The target was a DUF1659 domain-containing protein from Clostridium, or possibly one domain of it.

Target sequence: MAISSTLNKVQLGLRYEKGQNLDGTPKVKSAKFSGINKAVTNDALFAFASAMGEVLISFPVELKKLSDETLMDEGA

Starting minibinder: MSKKIKKKIKKIAKKAKKILDKLIKKMAKMMGLSKKQIKEAKKLADKIVKQVKEIEEEEAKDSKKSKKKVKKKHKKLLKTFEELMIVFGLIPPD

The site comprised a largely hydrophobic helical face, including the target's F48, M52 and V55, with neighbouring strands and a loop from S34 to N37. The binder met it mainly through helices 1 and 3. All structures and outcomes were computed predictions, not measurements.

## Round 1: end of helix 3

With E82→Q, M85→L and G89→V, the predicted interaction was weakened. V89 packed against the target's I36 and V40, but the binder's neighbouring L90 lost its backbone hydrogen bond to N37 and its packing on V40 and F48. That loss may have outweighed the new contacts. The starting design remained the running best.

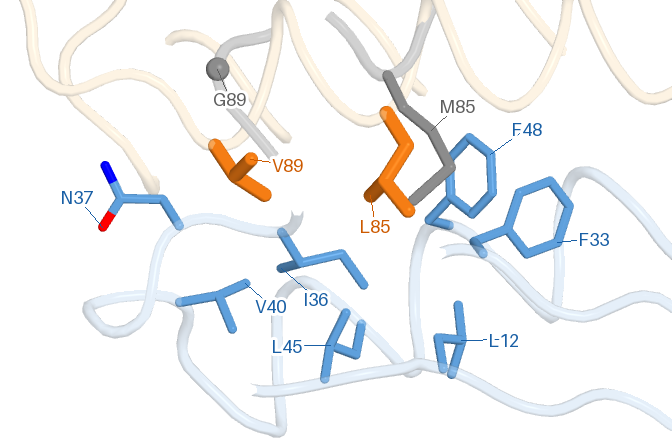
M85→L and G89→V near the target's F33, I36, V40 and F48, with old side chains gray, new ones orange and target residues blue. These views use one predicted model apiece and draw its polar contacts as dashes; the text counts only contacts that most of the models share.

## Round 2: along helix 3

The predicted effect of L78→F, E82→D and M85→Y was strongly detrimental. The shorter D82 scarcely reached the target's F33. Both new rings added contacts, but the binder's H74 lost its hydrogen bond to the target's Y16, suggesting that the extra bulk disturbed the fit.

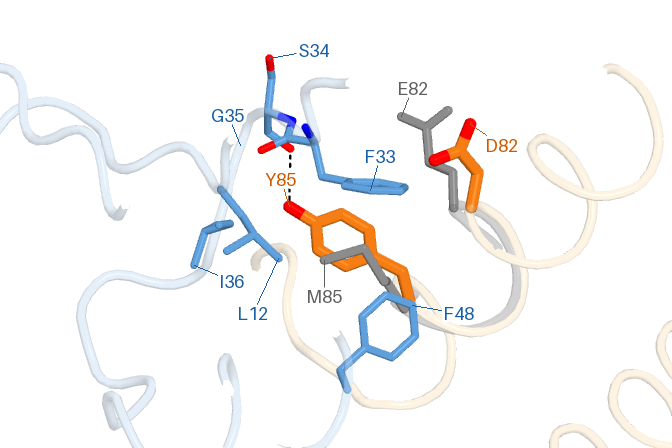
M85→Y and E82→D beside the target's F33, S34, I36 and F48.

## Round 3: helices 1 and 3

For I19→T, M27→F, E83→K and M85→L, predicted binding improved. T19 kept isoleucine's packing and added a hydrogen bond to the target's E54, as its hydroxyl allows. F27 packed on the target's A44, A47 and F48, where methionine had only grazed the alanines. L85 kept the same partners, and K83 made no steady contact. No edit could be credited alone, and all four were carried forward.

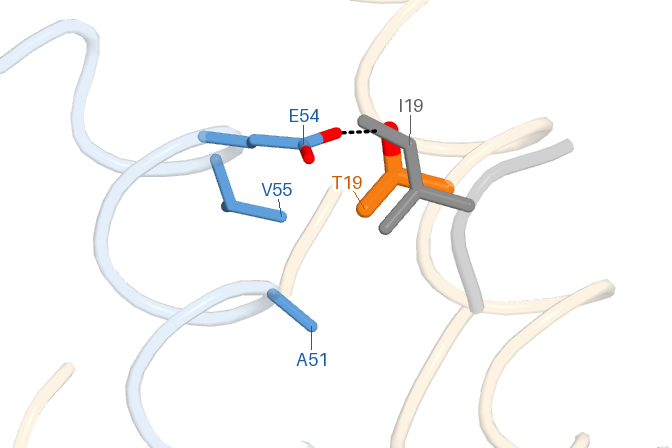
I19→T against the target's A51, E54 and V55.

## Round 4: helix ends

According to the prediction, M31→Q, G89→V and L90→G made the binder better at holding the target. V89 packed on the target's V40 and took over the backbone pairing with N37, while G90 and Q31 made only glancing contacts. The binder's L85 now also reached the target's L12 and I36. Removing the leucine side chain may have made room that valine lacked in round 1. This became the running best.

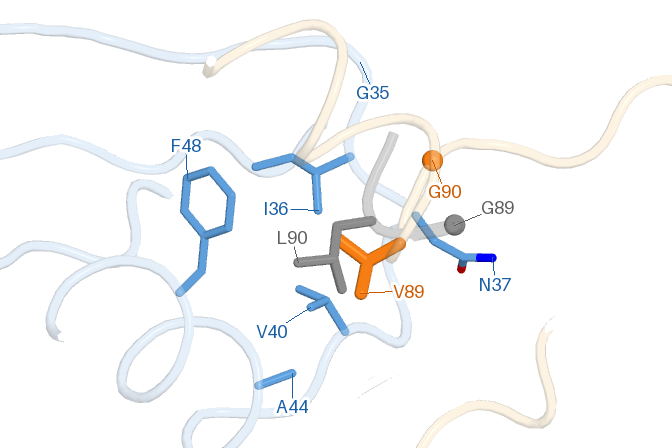
L90→G and G89→V near the target's I36, N37, V40 and F48.

## Round 5: helix 3 and the tail

The binder bearing V70→A, V89→T and I91→E was predicted to engage more tightly than the running best. Threonine, shaped like valine but polar, kept the packing on the target's V40 and hydrogen-bonded with N37 through both its side chain and backbone. This plausibly offset the contacts with the target's G35 and I36 that were lost at position 91. Position 70 stayed clear of the target. All three edits were kept.

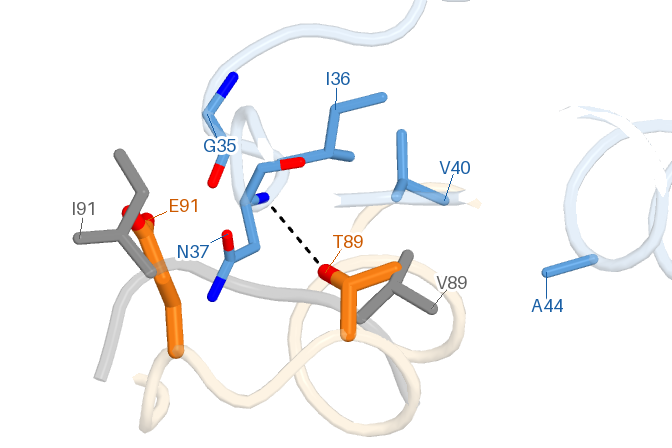
V89→T and I91→E beside the target's G35, I36, N37 and V40.

## Round 6: positions 12, 82 and 84

The computed outcome of I12→V, E82→R and L84→I was strongly negative for binding. R82 lost the hydrogen bond that glutamate had made to the backbone of the target's S34. I84, branched closer to the backbone than leucine, hardly met the target's F48, while V12 still packed on I57.

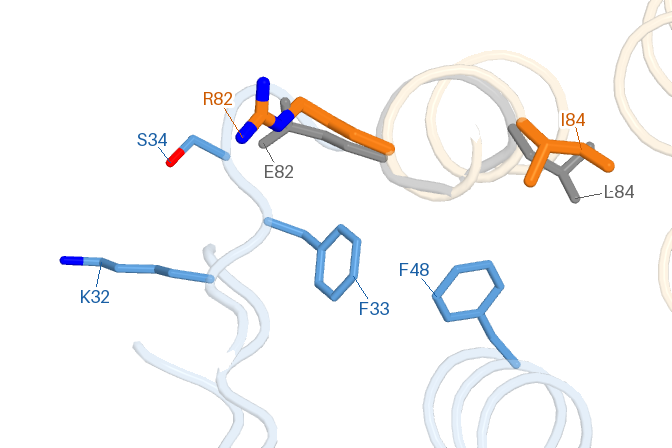
E82→R and L84→I near the target's F33, S34 and F48.

## Round 7: positions 22, 27 and 85

With K22→N, F27→M and L85→M, the modelled interaction was weakened. M27 kept phenylalanine's partners, and position 22 remained out of contact. M85 reached the target's L45 but left L12 and F33, so branched leucine may have bridged the strands and helix better.

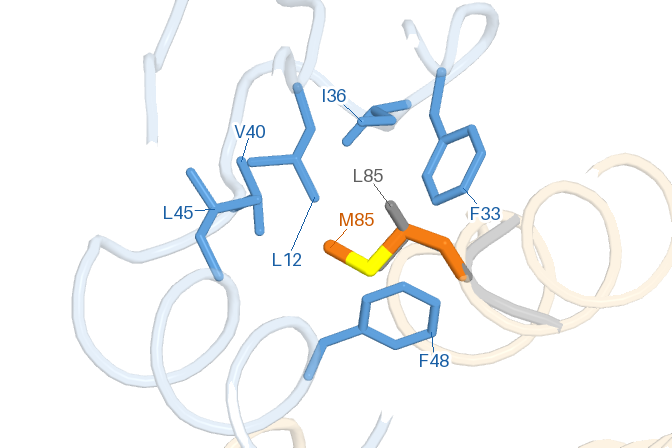
L85→M among the target's L12, F33, I36, L45 and F48.

## Round 8: all three helices

The expected effect of L20→M, Q31→L, I48→Y and I86→Q was very unfavorable. The binder's Y48 made new contacts with the target's M52, V55 and L56, and Q86 hydrogen-bonded to the S34 backbone. However, M20 left the target's V55 for M52, and the binder's T19 lost E54. The bulky tyrosine may have shifted helix 1.

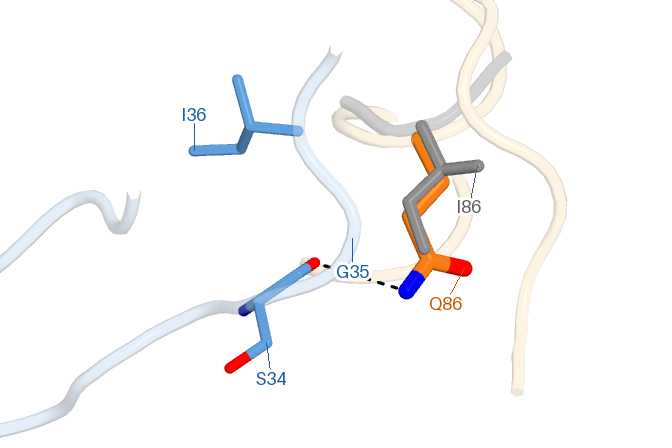
I86→Q beside the target's S34, G35 and I36.

## Round 9: positions 16, 78, 82 and 91

For A16→M, L78→V, E82→L and E91→H, predicted binding fell far below the running best. The binder could not be placed confidently, so contacts offered no explanation. Methionine might have crowded the target's V55, and leucine's side chain could not reproduce glutamate's hydrogen bond.

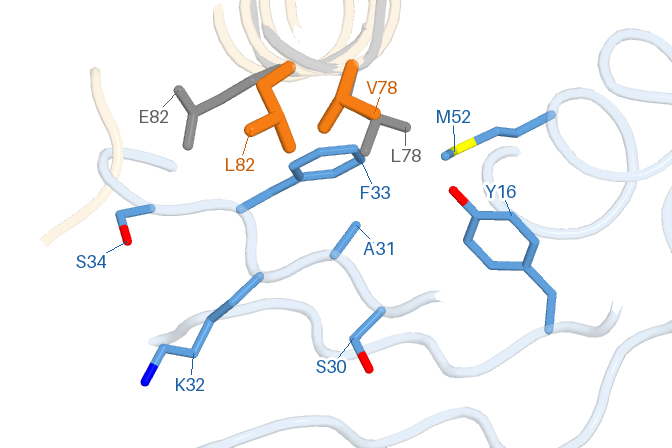
L78→V and E82→L, laid onto the earlier design's pose, near the target's A31, F33 and S34.

## Round 10: positions 12, 20 and 84

According to the prediction, I12→V, L20→F and L84→V made the binder much worse at holding the target. Each edited residue kept its partner, though the binder's F88 lost the target's F48, and its H74 moved from K29 to K18. These changes did not clearly explain so large a drop. As in round 6, valine at 12 came with a β-branched residue at 84, leaving their effects entangled.

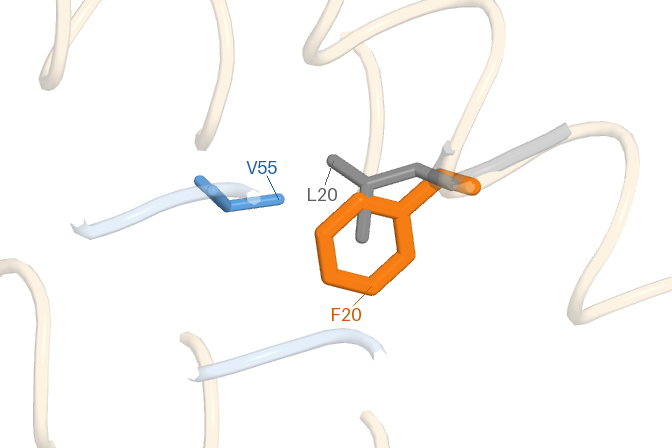
L20→F against the target's V55.

## Round 11: positions 56, 85 and 88

The binder bearing E56→A, L85→F and F88→A was predicted to engage far less tightly. F85 kept leucine's partners and added the target's L45, but A88 was too short to reach F48, and A56 gave up a faint contact with K18. The binder's L78 and F81 also lost strand contacts, perhaps displaced by the larger ring.

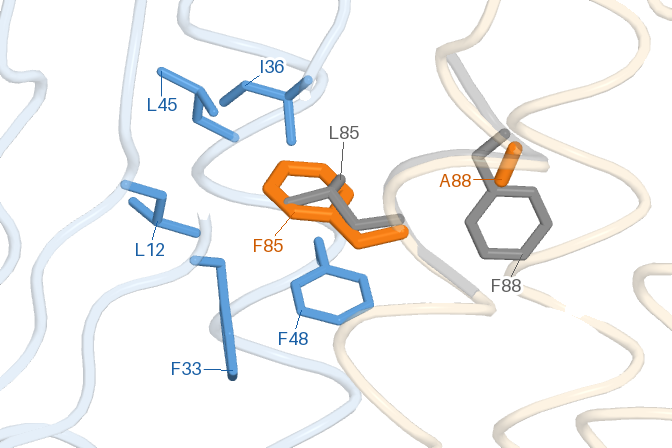
L85→F and F88→A near the target's F33, L45 and F48.

## Round 12: positions 26, 86 and 89

The computed result of K26→V, I86→H and T89→S was a large loss of binding. Serine, lacking threonine's methyl group, lost the target's V40 and the hydrogen bond to the N37 backbone. H86 traded packing on the target's G35 for a hydrogen bond to S34, and V26 only brushed A47. Reduced packing was a plausible common cause.

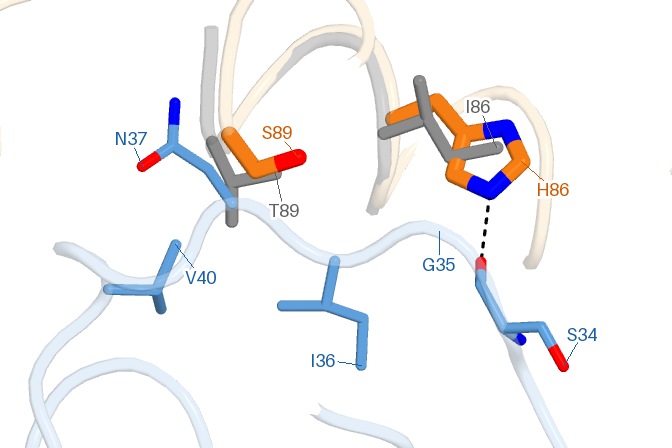
T89→S and I86→H beside the target's S34, G35, N37 and V40.

## Round 13: positions 5, 19 and 85

With I5→A, T19→I and L85→M, the predicted interaction was greatly weakened. I19 kept its packing but could not hydrogen-bond to the target's E54, and M85 again left L12 and F33. Position 5 made no steady target contact, although alanine there could have loosened the binder's own fold.

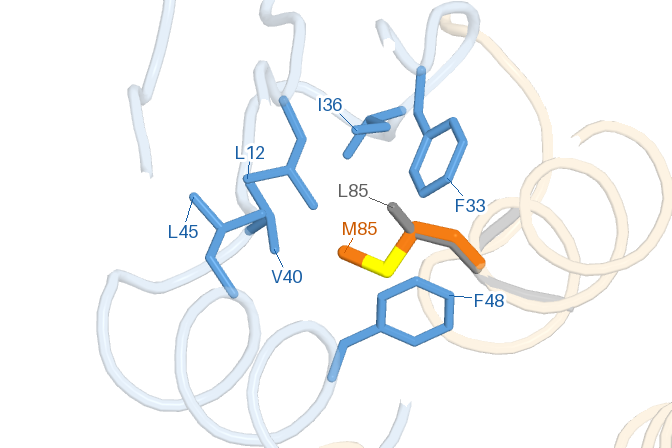
L85→M among the target's L12, F33, I36, L45 and F48.

## Round 14: positions 23, 85 and 86

The modelled effect of L23→M, L85→V and I86→Q was severely detrimental. M23 lost the target's A47, and the shorter V85 no longer reached L12. Q86 again hydrogen-bonded to the target's S34 backbone, which apparently could not compensate for the thinner packing.

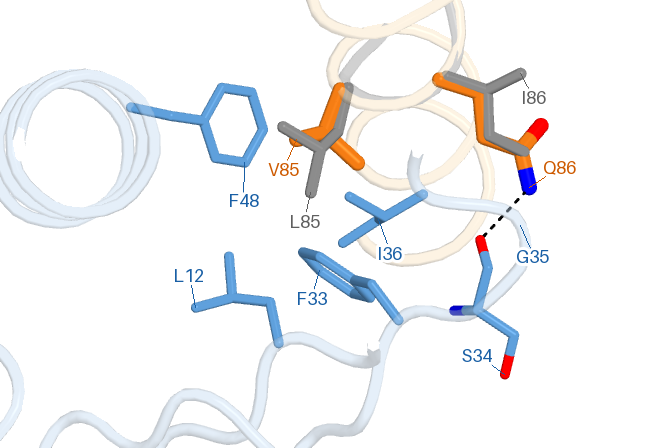
L85→V and I86→Q near the target's L12, F33, S34 and G35.

## Round 15: positions 20, 56 and 81

For L20→F, E56→M and F81→L, predicted binding dropped sharply. The ring of F81 had spanned the target's F33, F48, M52, V55 and L56, whereas leucine reached only F48 and M52. F20 added the target's A51 and M56 met I57, but the binder's A16 and T19 lost V55. The hydrophobic centre was probably less well filled.

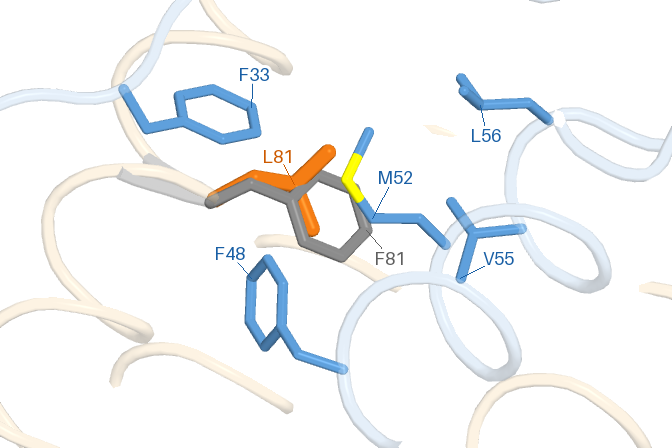
F81→L against the target's F33, F48, M52, V55 and L56.

## Round 16: positions 20, 81 and 82

According to the prediction, L20→T, F81→N and E82→M left the binder far worse at holding the target. No reliable binding arrangement emerged. Placing small polar residues against a hydrophobic face was a likely, though unconfirmed, cause.

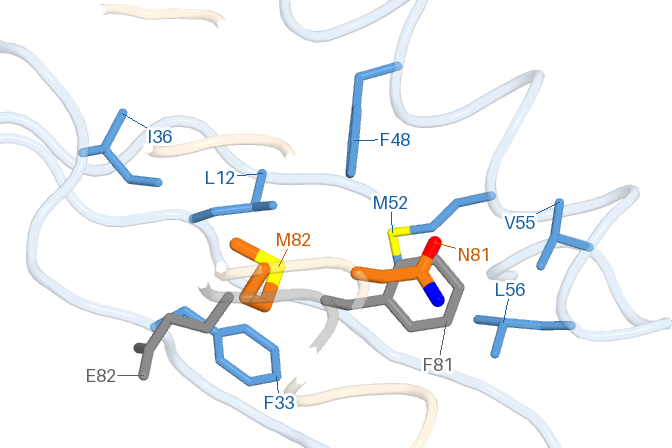
F81→N and E82→M near the target's F33, F48, M52 and V55.

## The final design

The best design came from round 5 and carried the edits of rounds 3, 4 and 5. Its predicted binding was far better than the starting design's, with a confidently modelled interface.

Final sequence: MSKKIKKKIKKIAKKAKKTLDKLIKKFAKMQGLSKKQIKEAKKLADKIVKQVKEIEEEEAKDSKKSKKKAKKKHKKLLKTFEKLLIVFTGEPPD

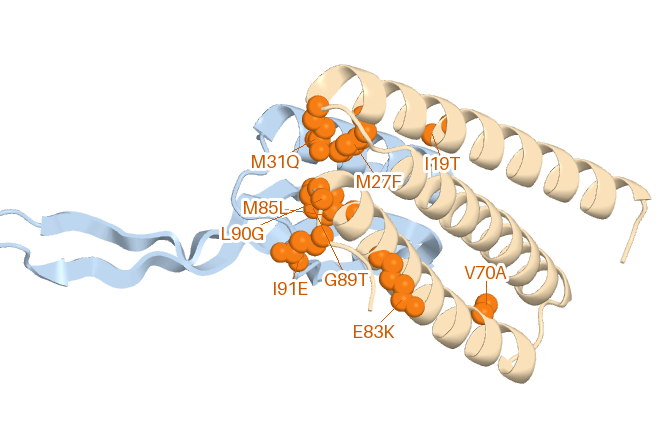
The whole final complex, with the target pale blue, the binder pale orange and side chains that differ from the start as orange spheres.

## What the target wants

Because edits came in groups, these preferences are inferences. The predictions favored a closely fitted hydrophobic centre, with the binder's aromatic F81 spanning the target's strand and helix, and its L23, F27, L84 and F88 surrounding the target's F48. Leucine suited position 20, against the target's V55, and position 85, between the target's L12, F33, I36 and F48.

At the rim, they favored side chains that both packed and hydrogen-bonded: the binder's T19 with the target's E54, H74 with Y16, E82 with F33 and the S34 backbone, and T89 with N37 and V40. Glycine at 90 suited a branched residue at 89.

The predictions disfavored shrinking F81 or F88, replacing L20 or E82, β-branching at 84, and methionine, valine or aromatic rings at 85. Polar replacements for I86 gained a hydrogen bond yet appeared only in designs predicted to bind much worse, so a new contact seemed worthwhile only when the existing fit survived.